# Fitting an antibody to the strand and helix of a RelE/StbE toxin

A surface that mixes exposed backbone, hydrophobic side chains and charges of both signs poses a chemical problem: a binder must cover the greasy parts without stranding the polar ones. Here the surface was an N-terminal strand and a neighbouring helix of the mRNA interferase RelE/StbE from a Methanofollis species, and the binder was an antibody Fv. Every structure and every effect on binding was computed, not measured.

Target: MIWRIVITPGAERDFTRFQLHEKQRIKNRLYQLAEEPHPRRHLKKLKGHQDSPLYSLRVGRFRILLALEDDTLVIIVIEIGDRRNIYKSY

Starting Fv: VH: EVQLVESGGGLVKPGGSLKLSCAASGFTFSDYHMSWVRQTPEKRLEWVATISAGGGNTYYPDSVKGRFTISRDNAKNSLYLQMSSLRSEDTAMYYCARFPTGVLNGDIRNYWGQGTSVTVSS VL: EIVLTQSPALMAASPGEKVTITCSVSLSITSDPLFWYQQKSETSPKPWIYGASKLESGVPVRFSGSGSGTSYSLTISSMEAEDAATYYCQQLFDYPLTFGGGTKLEIK

The two are predicted to dock like this:
Amino acid sequence: MIWRIVITPGAERDFTRFQLHEKQRIKNRLYQLAEEPHPRRHLKKLKGHQDSPLYSLRVGRFRILLALEDDTLVIIVIEIGDRRNIYKSY
Amino acid sequence: EVQLVESGGGLVKPGGSLKLSCAASGFTFSDYHMSWVRQTPEKRLEWVATISAGGGNTYYPDSVKGRFTISRDNAKNSLYLQMSSLRSEDTAMYYCARFPTGVLNGDIRNYWGQGTSVTVSS
Amino acid sequence: EIVLTQSPALMAASPGEKVTITCSVSLSITSDPLFWYQQKSETSPKPWIYGASKLESGVPVRFSGSGSGTSYSLTISSMEAEDAATYYCQQLFDYPLTFGGGTKLEIK
């Protein structure tokens, strides 16, 4: 299955803080994820959001906060942060 | 405005080779997956190849796998299709296309070039 | 491989007549990766409907798209002579990417 990737305004602002090669590395990993038969196998499900599950994807020193919309095959990129930083309420 | 302009078509004998080019403009080429599609003389539309925005992943139907190679040069905004071991059934109009696969907050529409003709005949 | 079967392969309609063209999909798919093209002779296919139901810029409002799962339709509410063309559906749901066989629509 082929997923479409949507970047939220918050995640778009996160991108502005990164160097070009870091942005490209993150984008390439997201493209690979979007074309995996079972994208959840590469993701860590985050606790505390049972009605609207959230996931984490690791790319080098970065963590990417995701939501998945199965009915439309959309991967929503919510937040991108350095792994040494703690996700806000996630 | 998105523009896709194909070139490099022509007449070639069975077993021969041909390289198609597509010049892209009006968008950030490196943000988008790119594809080749062909239309046979019988008017059947067939997908031929797709390459990821960064160039790291390529996809082909079984009918051309091992004979065709899609590539891109993001610095030149150019897409290529190297065709080899050509057969008469490869005769078609070849189109460069931008399909919204793998798009990151991009335009979800399809864009096609005007095509370049390939004829494989003795 | 996802097979798209268009019906009918050939049809004609009088001016003002309602036209419905169908695209049957061999597996249930989502609607966003379902597209329609219009092609007139000696030209490239033109993107016509995207996301199963959304009209491309410049497409007359008499056109509409609908459907879900395994069945999709392109409808012309009132046929006009300029609508005579071949219409193709396409799916981008999974590789290999595939097209329908086309429906040739003629004016009576």
């Amino acid at each position: 299955m082929i997923w479409r990737i949507v970047i939220t305004p918050g995640a778009e602002r996160d991108f502005t803080r990164f160097q070009l090669h870091e942005k490209q590395r993150i984008k390439n990993r997201l493209y690979q994820l979007a074309e995996e038969p079972h994208p959840r196998r590469h993701l860590k499900k985050l606790k505390g959001h049972q009605d609207s599950p959230l996931y984490s994807l690791r790319v080098g020193r970065f963590r990417i906060l995701l939501a998945l919309e199965d009915d439309t095959l959309v991967i929503i990129v919510i937040e991108i942060g350095d792994r040494r930083n703690i996700y806000k309420s996630y | 405005e998105v523009q896709l302009v194909e070139s490099g078509g022509g007449l070639v004998k069975p077993g021969g080779s041909l390289k198609l080019s597509c010049a892209a403009s009006g968008f950030t080429f490196s943000d988008y997956h790119m594809s080749w599609v062909r239309q046979t003389p019988e008017k059947r539309l067939e997908w031929v190849a797709t390459i990821s925005a960064g160039g790291g992943n390529t996809y082909y139907p079984d009918s051309v796998k091992g004979r065709f190679t899609i590539s891109r040069d993001n610095a030149k905004n150019s897409l290529y299709l190297q065709m080899s071991s050509l057969r008469s059934e490869d005769t078609a109009m070849y189109y460069c296309a931008r399909f919204p696969t793998g798009v990151l907050n991009g335009d979800i529409r399809n864009y096609w070039g005007q095509g370049t003709s390939v004829t494989v005949s003795s | 491989e996802i097979v798209l079967t268009q019906s009918p392969a050939l049809m004609a309609a009088s001016p003002g007549e309602k036209v419905t063209i169908t695209c049957s999909v061999s597996l249930s798919i989502t609607s966003d990766p379902l597209f329609w093209y219009q092609q007139k002779s000696e030209t490239s296919p033109k993107p016509w409907i995207y996301g199963a139901s959304k009209l491309e810029s410049g497409v007359p409002v008499r056109f509409s798209g609908s459907g879900s799962g395994t069945s999709y339709s392109l409808t012309i509410s009132s046929m006009e002579a300029e609508d005579a063309a071949t219409y193709y559906c396409q799916q981008l749901f999974d590789y290999p990417l595939t097209f329908g066989g086309g429906t040739k629509l003629e004016i009576k």

HC and LC mark the heavy and light chains, each numbered sequentially; residues without a chain label belong to the target. Each design was compared with the working design, the best so far.

## The CDR3 loops and the N-terminal strand

The first design was HC V103I + LC F93V. HC V103 formed a backbone hydrogen bond with I5, while LC F93 formed one with I2 and packed against M1 and L73. The pair was expected to give a weaker binder. No reliable pose emerged, although valine would plausibly cover less of M1 and L73 than a ring.

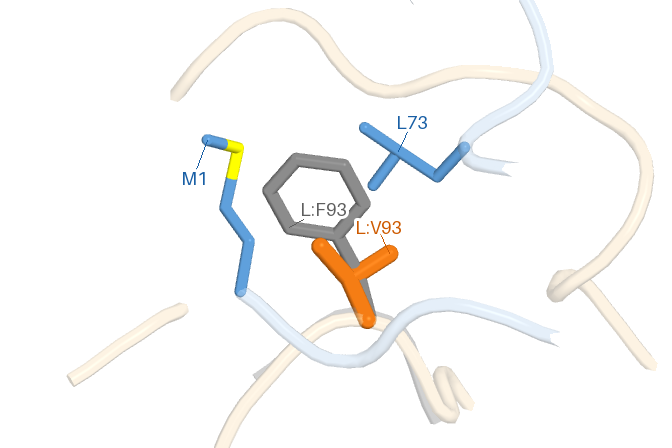
LC F93V overlaid on the earlier pose near M1 and L73, with the old side chain gray, the new one orange and target residues blue. Throughout, dashed lines are the polar contacts of just the one model drawn; a bond that most other predictions lack is treated as absent in the text.

The next design, HC N57L + HC V103I + LC F93V, also replaced an asparagine that grazed Q32. It too was expected to bind more weakly. Its placement was uncertain, so the substitutions could not be judged separately.

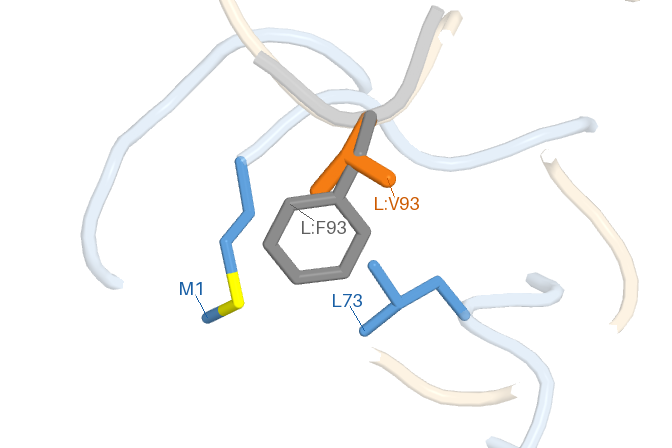
LC F93V overlaid on the earlier pose beside M1 and L73.

LC F93Y + LC L97V altered the ring against M1 and L73 and a leucine that brushed I2. Predicted binding was essentially unchanged, and the starting design was retained. Tyrosine preserved the ring's packing and backbone bond, while valine made no steady contact, suggesting that the brush with I2 mattered little.

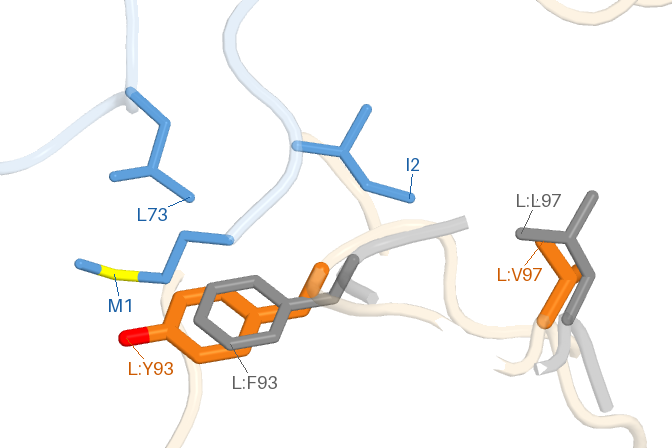
LC F93Y + LC L97V with M1, I2 and L73.

## The heavy chain between helix and strand

HC N57L alone replaced the CDR-H2 asparagine near Q32. A weaker binder was expected. With no dependable pose, the contacts offered no explanation.

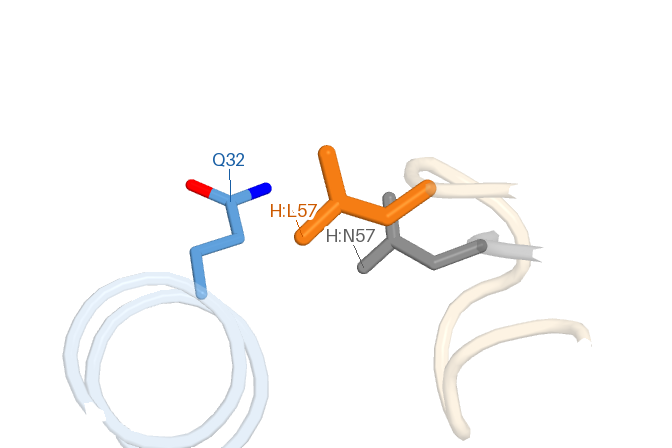
HC N57L near Q32.

In HC Y59R + HC V103I, the old tyrosine had packed against and hydrogen-bonded to E35, and the valine had paired with the I5 backbone. This was expected to be a stronger binder and became the working design. HC R59 formed a salt bridge with E35, which lost its hydrogen bond to HC H33. HC I103 packed among I5, I7, K27 and Y31, where HC L104 had sat, and that leucine took over the backbone bond to I5 and packed against R4. CDR-H3 had apparently slipped along the strand by one residue. The new charge pair, the repacking or both could have helped.

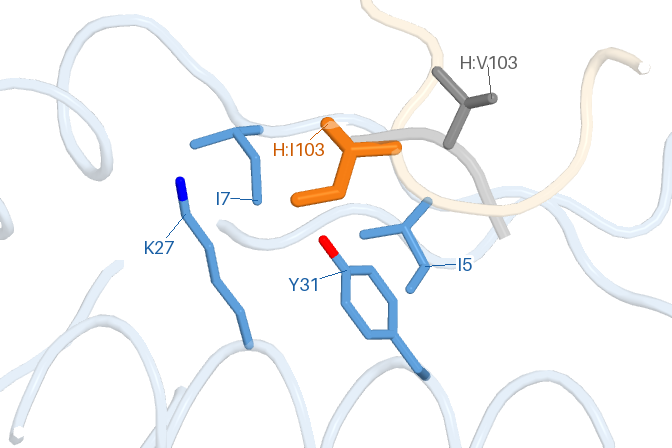
HC V103I among I5, I7, K27 and Y31.

HC H33W + HC P100I + LC D94V changed a histidine lying against Y31, a proline barely reaching R4, and an aspartate hydrogen-bonded to the M1 backbone. The design was expected to be a much weaker binder and could not be placed reliably. Tryptophan may have crowded Y31, and valine lacks the aspartate's hydrogen-bonding side chain.

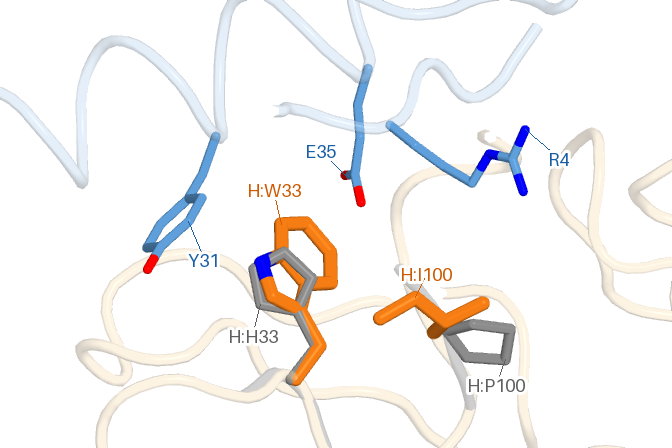
HC H33W + HC P100I overlaid on the earlier pose near R4, Y31 and E35.

HC T28S + HC N105D paired a position without steady contact with an asparagine that hydrogen-bonded to E12 and the I7 backbone. Expected binding fell sharply. The pose was unresolved, but aspartate would exchange a hydrogen-bond donor for a negative charge near E12, a possible source of repulsion.

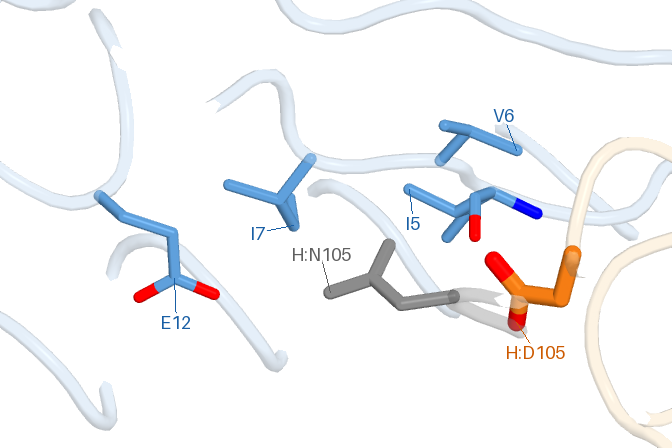
HC N105D overlaid on the earlier pose near I5, V6, I7 and E12.

HC H33K + HC L104F + LC L92F replaced the histidine on Y31, the leucine engaging R4 and I5, and a leucine skimming I2. A far weaker binder was predicted, without a trustworthy pose. The bulkier rings may have fitted poorly along the strand, or lysine may have packed less well on Y31.

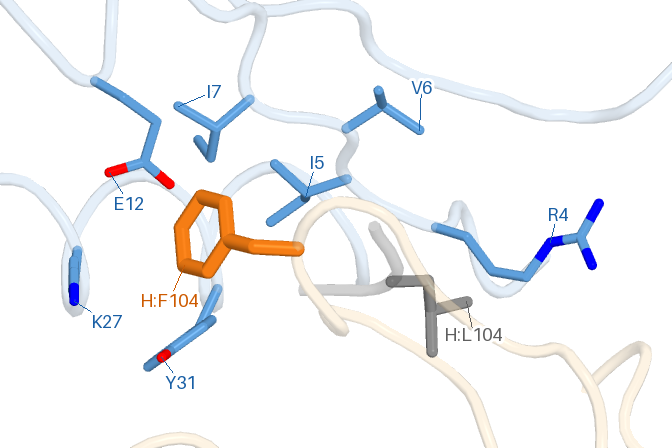
HC L104F overlaid on the earlier pose near R4, I5, V6 and I7.

HC N57L then returned, replacing the asparagine that grazed Q32 in a design now carrying HC R59 and HC I103. It was expected to be a much stronger binder and became the working design. Leucine only lightly touched Y31 and E35, and HC N105 lost its hydrogen bonds, so the contacts did not explain the size of the gain. The reversal from its earlier showing suggested that this substitution depended on the surrounding sequence.

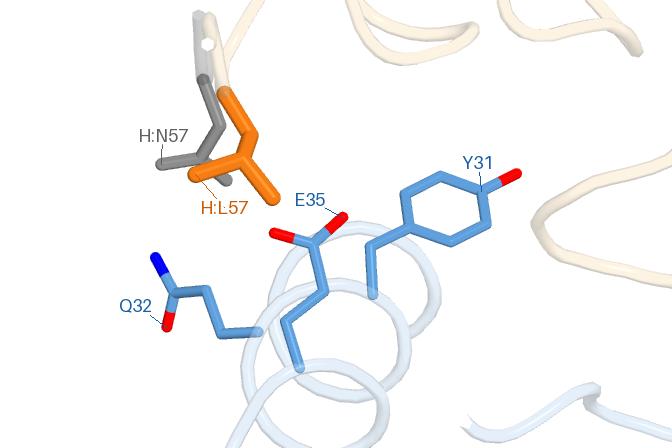
HC N57L beside Y31, Q32 and E35.

HC R59T + HC L104I + LC Y95R changed the salt-bridging arginine, the leucine on R4, I5 and V6, and a tyrosine that packed against I2 and hydrogen-bonded to E35. The expectation was a much weaker binder. No credible pose remained; replacing both existing partners of E35 was one plausible cause.

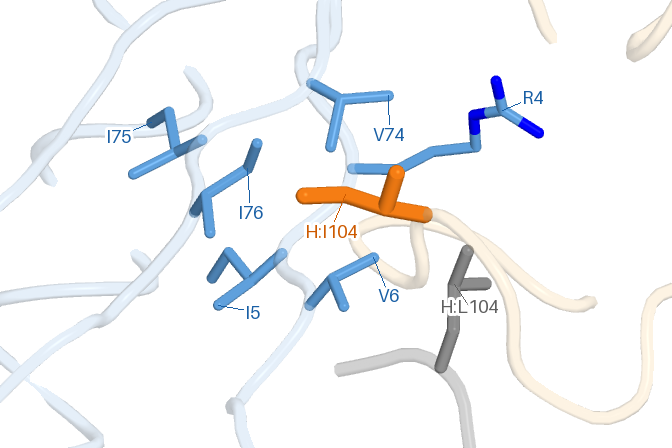
HC L104I overlaid on the earlier pose near R4, I5 and V6.

## CDR-L1 and the loops facing the helix

LC P33S replaced a CDR-L1 proline with no steady target contact. This design was expected to be a far weaker binder. Serine made no steady contact either, but the pose shifted, hinting at an indirect effect through loop shape.

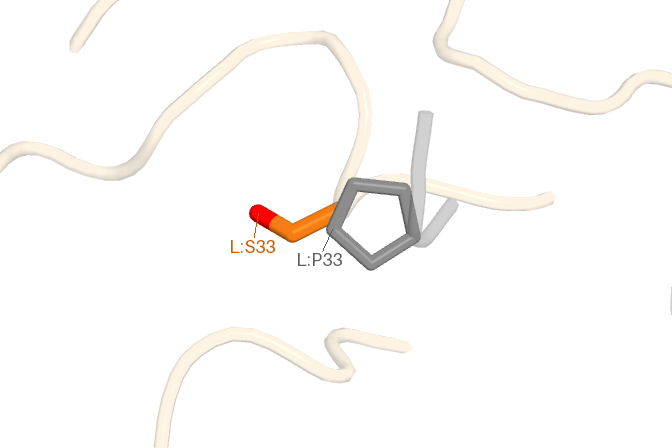
LC P33S, with no target residue close enough to be drawn.

HC G54T + LC P33S combined that serine with a change to a glycine lying loosely against Q24, N28 and Y31. A stronger binder was expected, and both substitutions entered the working design. HC T54 packed against N28 and hydrogen-bonded to it, while LC T30 gained contact with L73. Since the serine alone had fared badly, the threonine probably supplied the benefit by reaching a polar helix residue that glycine barely met.

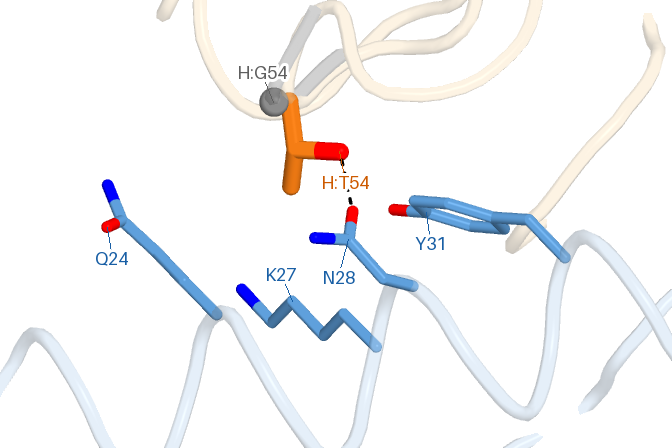
HC G54T near Q24, K27, N28 and Y31.

HC D31F + HC G102D + HC N105L altered an aspartate brushing K27 and Y31, a glycine backbone-bonded to I5, and the asparagine, which was again bonded to I7 and E12. Binding was expected to be much weaker, and the pose was unreliable. Leucine could not supply those side-chain hydrogen bonds, and aspartate may have disturbed the glycine's strand pairing.

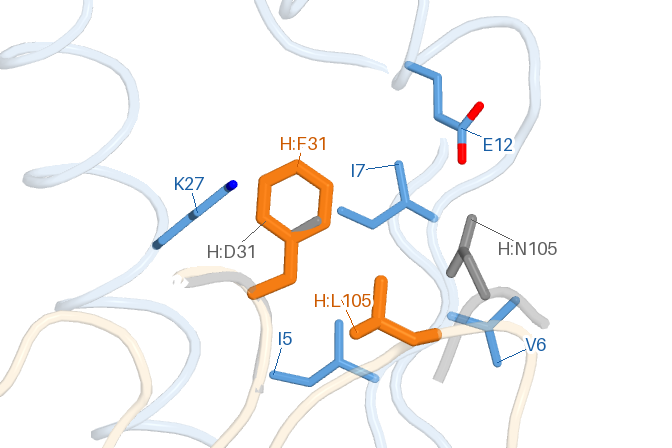
HC N105L + HC D31F overlaid on the earlier pose near I7, E12 and K27.

HC G102Y + HC I103V changed the same glycine and the isoleucine nestled among I5, I7, K27 and Y31. The result was predicted to be a much weaker binder. HC Y102 packed against I7, HC V103 resumed its backbone bond with I5, and HC L104 lost its hold on R4 and I5. The loop seemed to have slipped back, giving up the isoleucine's packing.

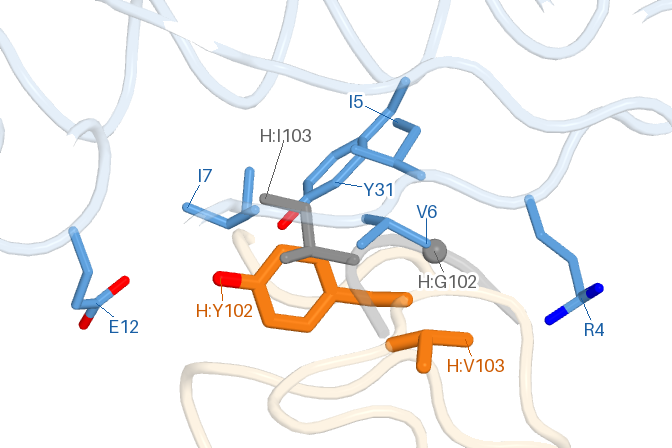
HC G102Y + HC I103V near I5, I7 and Y31, with the old binder overlaid on the new pose.

HC T54G + HC L57N reverted the threonine bonded to N28 and the leucine skimming Y31, Q32 and E35. This design was expected to bind far more weakly. Both restored residues merely brushed the helix, and a new backbone hydrogen bond between LC D32 and R4 evidently did not compensate.

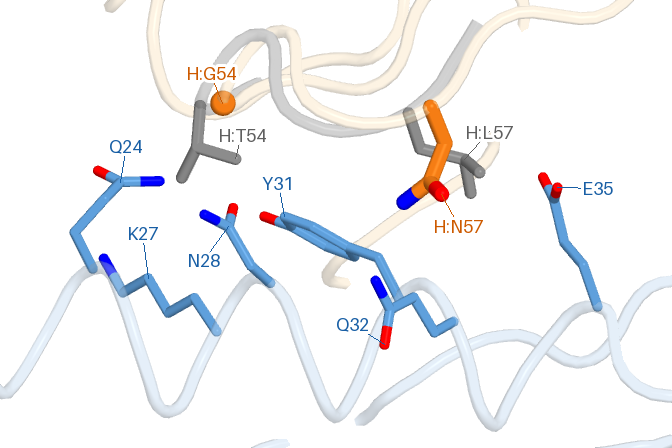
HC T54G + HC L57N along the helix near N28, Y31 and Q32.

HC A53S + HC T101I + LC S33R changed an alanine against Y31 and two residues without steady contacts. It was expected to be a stronger binder and became the working design. HC S53 added a hydrogen bond to Y31, HC I101 grazed I2, and HC T54 shifted its packing from N28 to K27. LC R33 hydrogen-bonded to the backbones of I2, T72 and L73 and packed against R4, which also gained backbone hydrogen bonds involving HC P100 and LC D32. The added bonds may have outweighed repulsion between the arginines, although no substitution was tested alone.

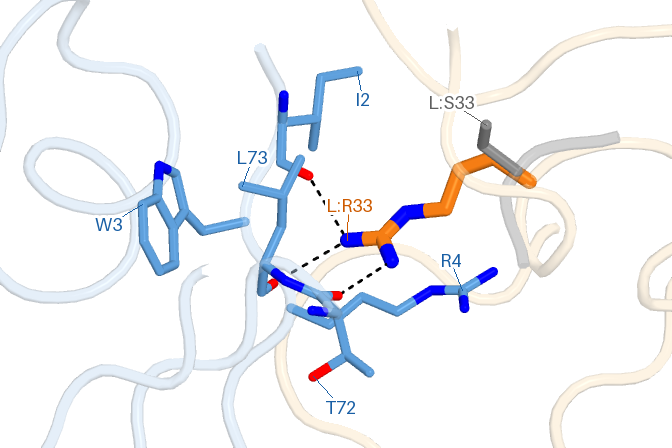
LC S33R near I2, R4, T72 and L73.

HC S52I + HC P100Q replaced a serine against Y31 and the proline with a backbone bond to R4. A weaker binder was expected. Isoleucine packed against N28 and Y31, and glutamine added packing and hydrogen bonding to R4, but HC I103 lost contact with K27. The new contacts may have come at the expense of the existing fit.

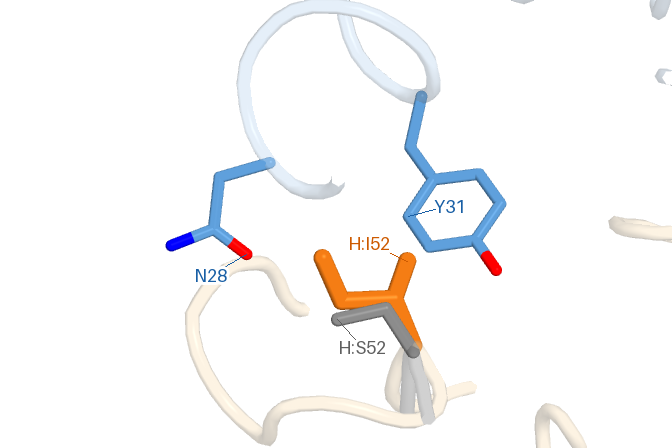
HC S52I beside N28 and Y31.

HC S52D + HC R59V + LC D94F changed that serine, the arginine paired with E35, and the aspartate bonded to M1. This was expected to be a much weaker binder, with no dependable pose. Removing a positive charge and adding a negative one near an acidic part of the helix could have contributed.

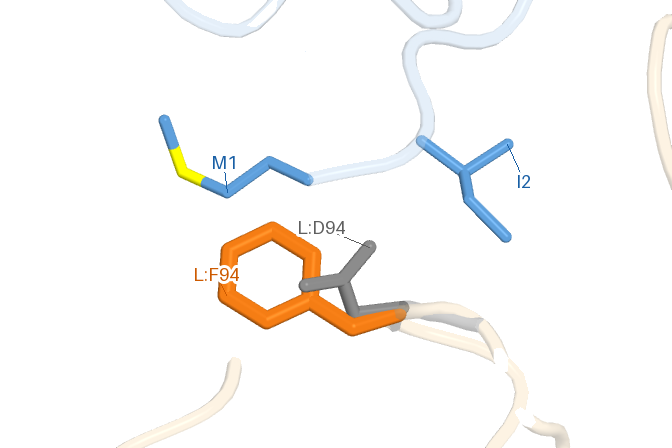
LC D94F overlaid on the earlier pose near M1 and I2.

## What the target wants

The best design carried HC A53S + HC G54T + HC N57L + HC Y59R + HC T101I + HC V103I + LC P33R. Its modelled interface was confident, and it was expected to be a much stronger binder than the starting Fv.

Final Fv: VH: EVQLVESGGGLVKPGGSLKLSCAASGFTFSDYHMSWVRQTPEKRLEWVATISSTGGLTRYPDSVKGRFTISRDNAKNSLYLQMSSLRSEDTAMYYCARFPIGILNGDIRNYWGQGTSVTVSS VL: EIVLTQSPALMAASPGEKVTITCSVSLSITSDRLFWYQQKSETSPKPWIYGASKLESGVPVRFSGSGSGTSYSLTISSMEAEDAATYYCQQLFDYPLTFGGGTKLEIK

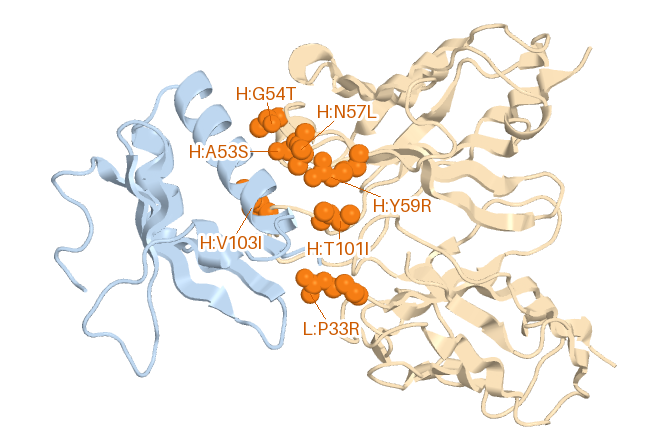
The final complex, with the target pale blue, the binder pale orange and side chains that differ from the start as orange spheres.

Along the strand, the predictions favored backbone pairing with I5 through HC G102 and HC L104, with isoleucine at HC 103 packed between strand and helix. At the N-terminus, they favored an aromatic ring at LC 93, aspartate at LC 94 and a long hydrogen-bond donor, arginine, at LC 33, beside the salt bridge from LC D32 to R4. On the helix, they favored small hydroxyl side chains at HC 53 and HC 54 for Y31 and N28, arginine at HC 59 and tyrosine at LC 95 for E35, and leucine at HC 57 once HC R59 and HC I103 were present.

The predictions disfavored designs that shrank LC F93, enlarged HC G102 or HC S52, replaced HC H33, put an acid near E12 or removed the partners of E35. Most of these substitutions came in groups, so each warning remained provisional.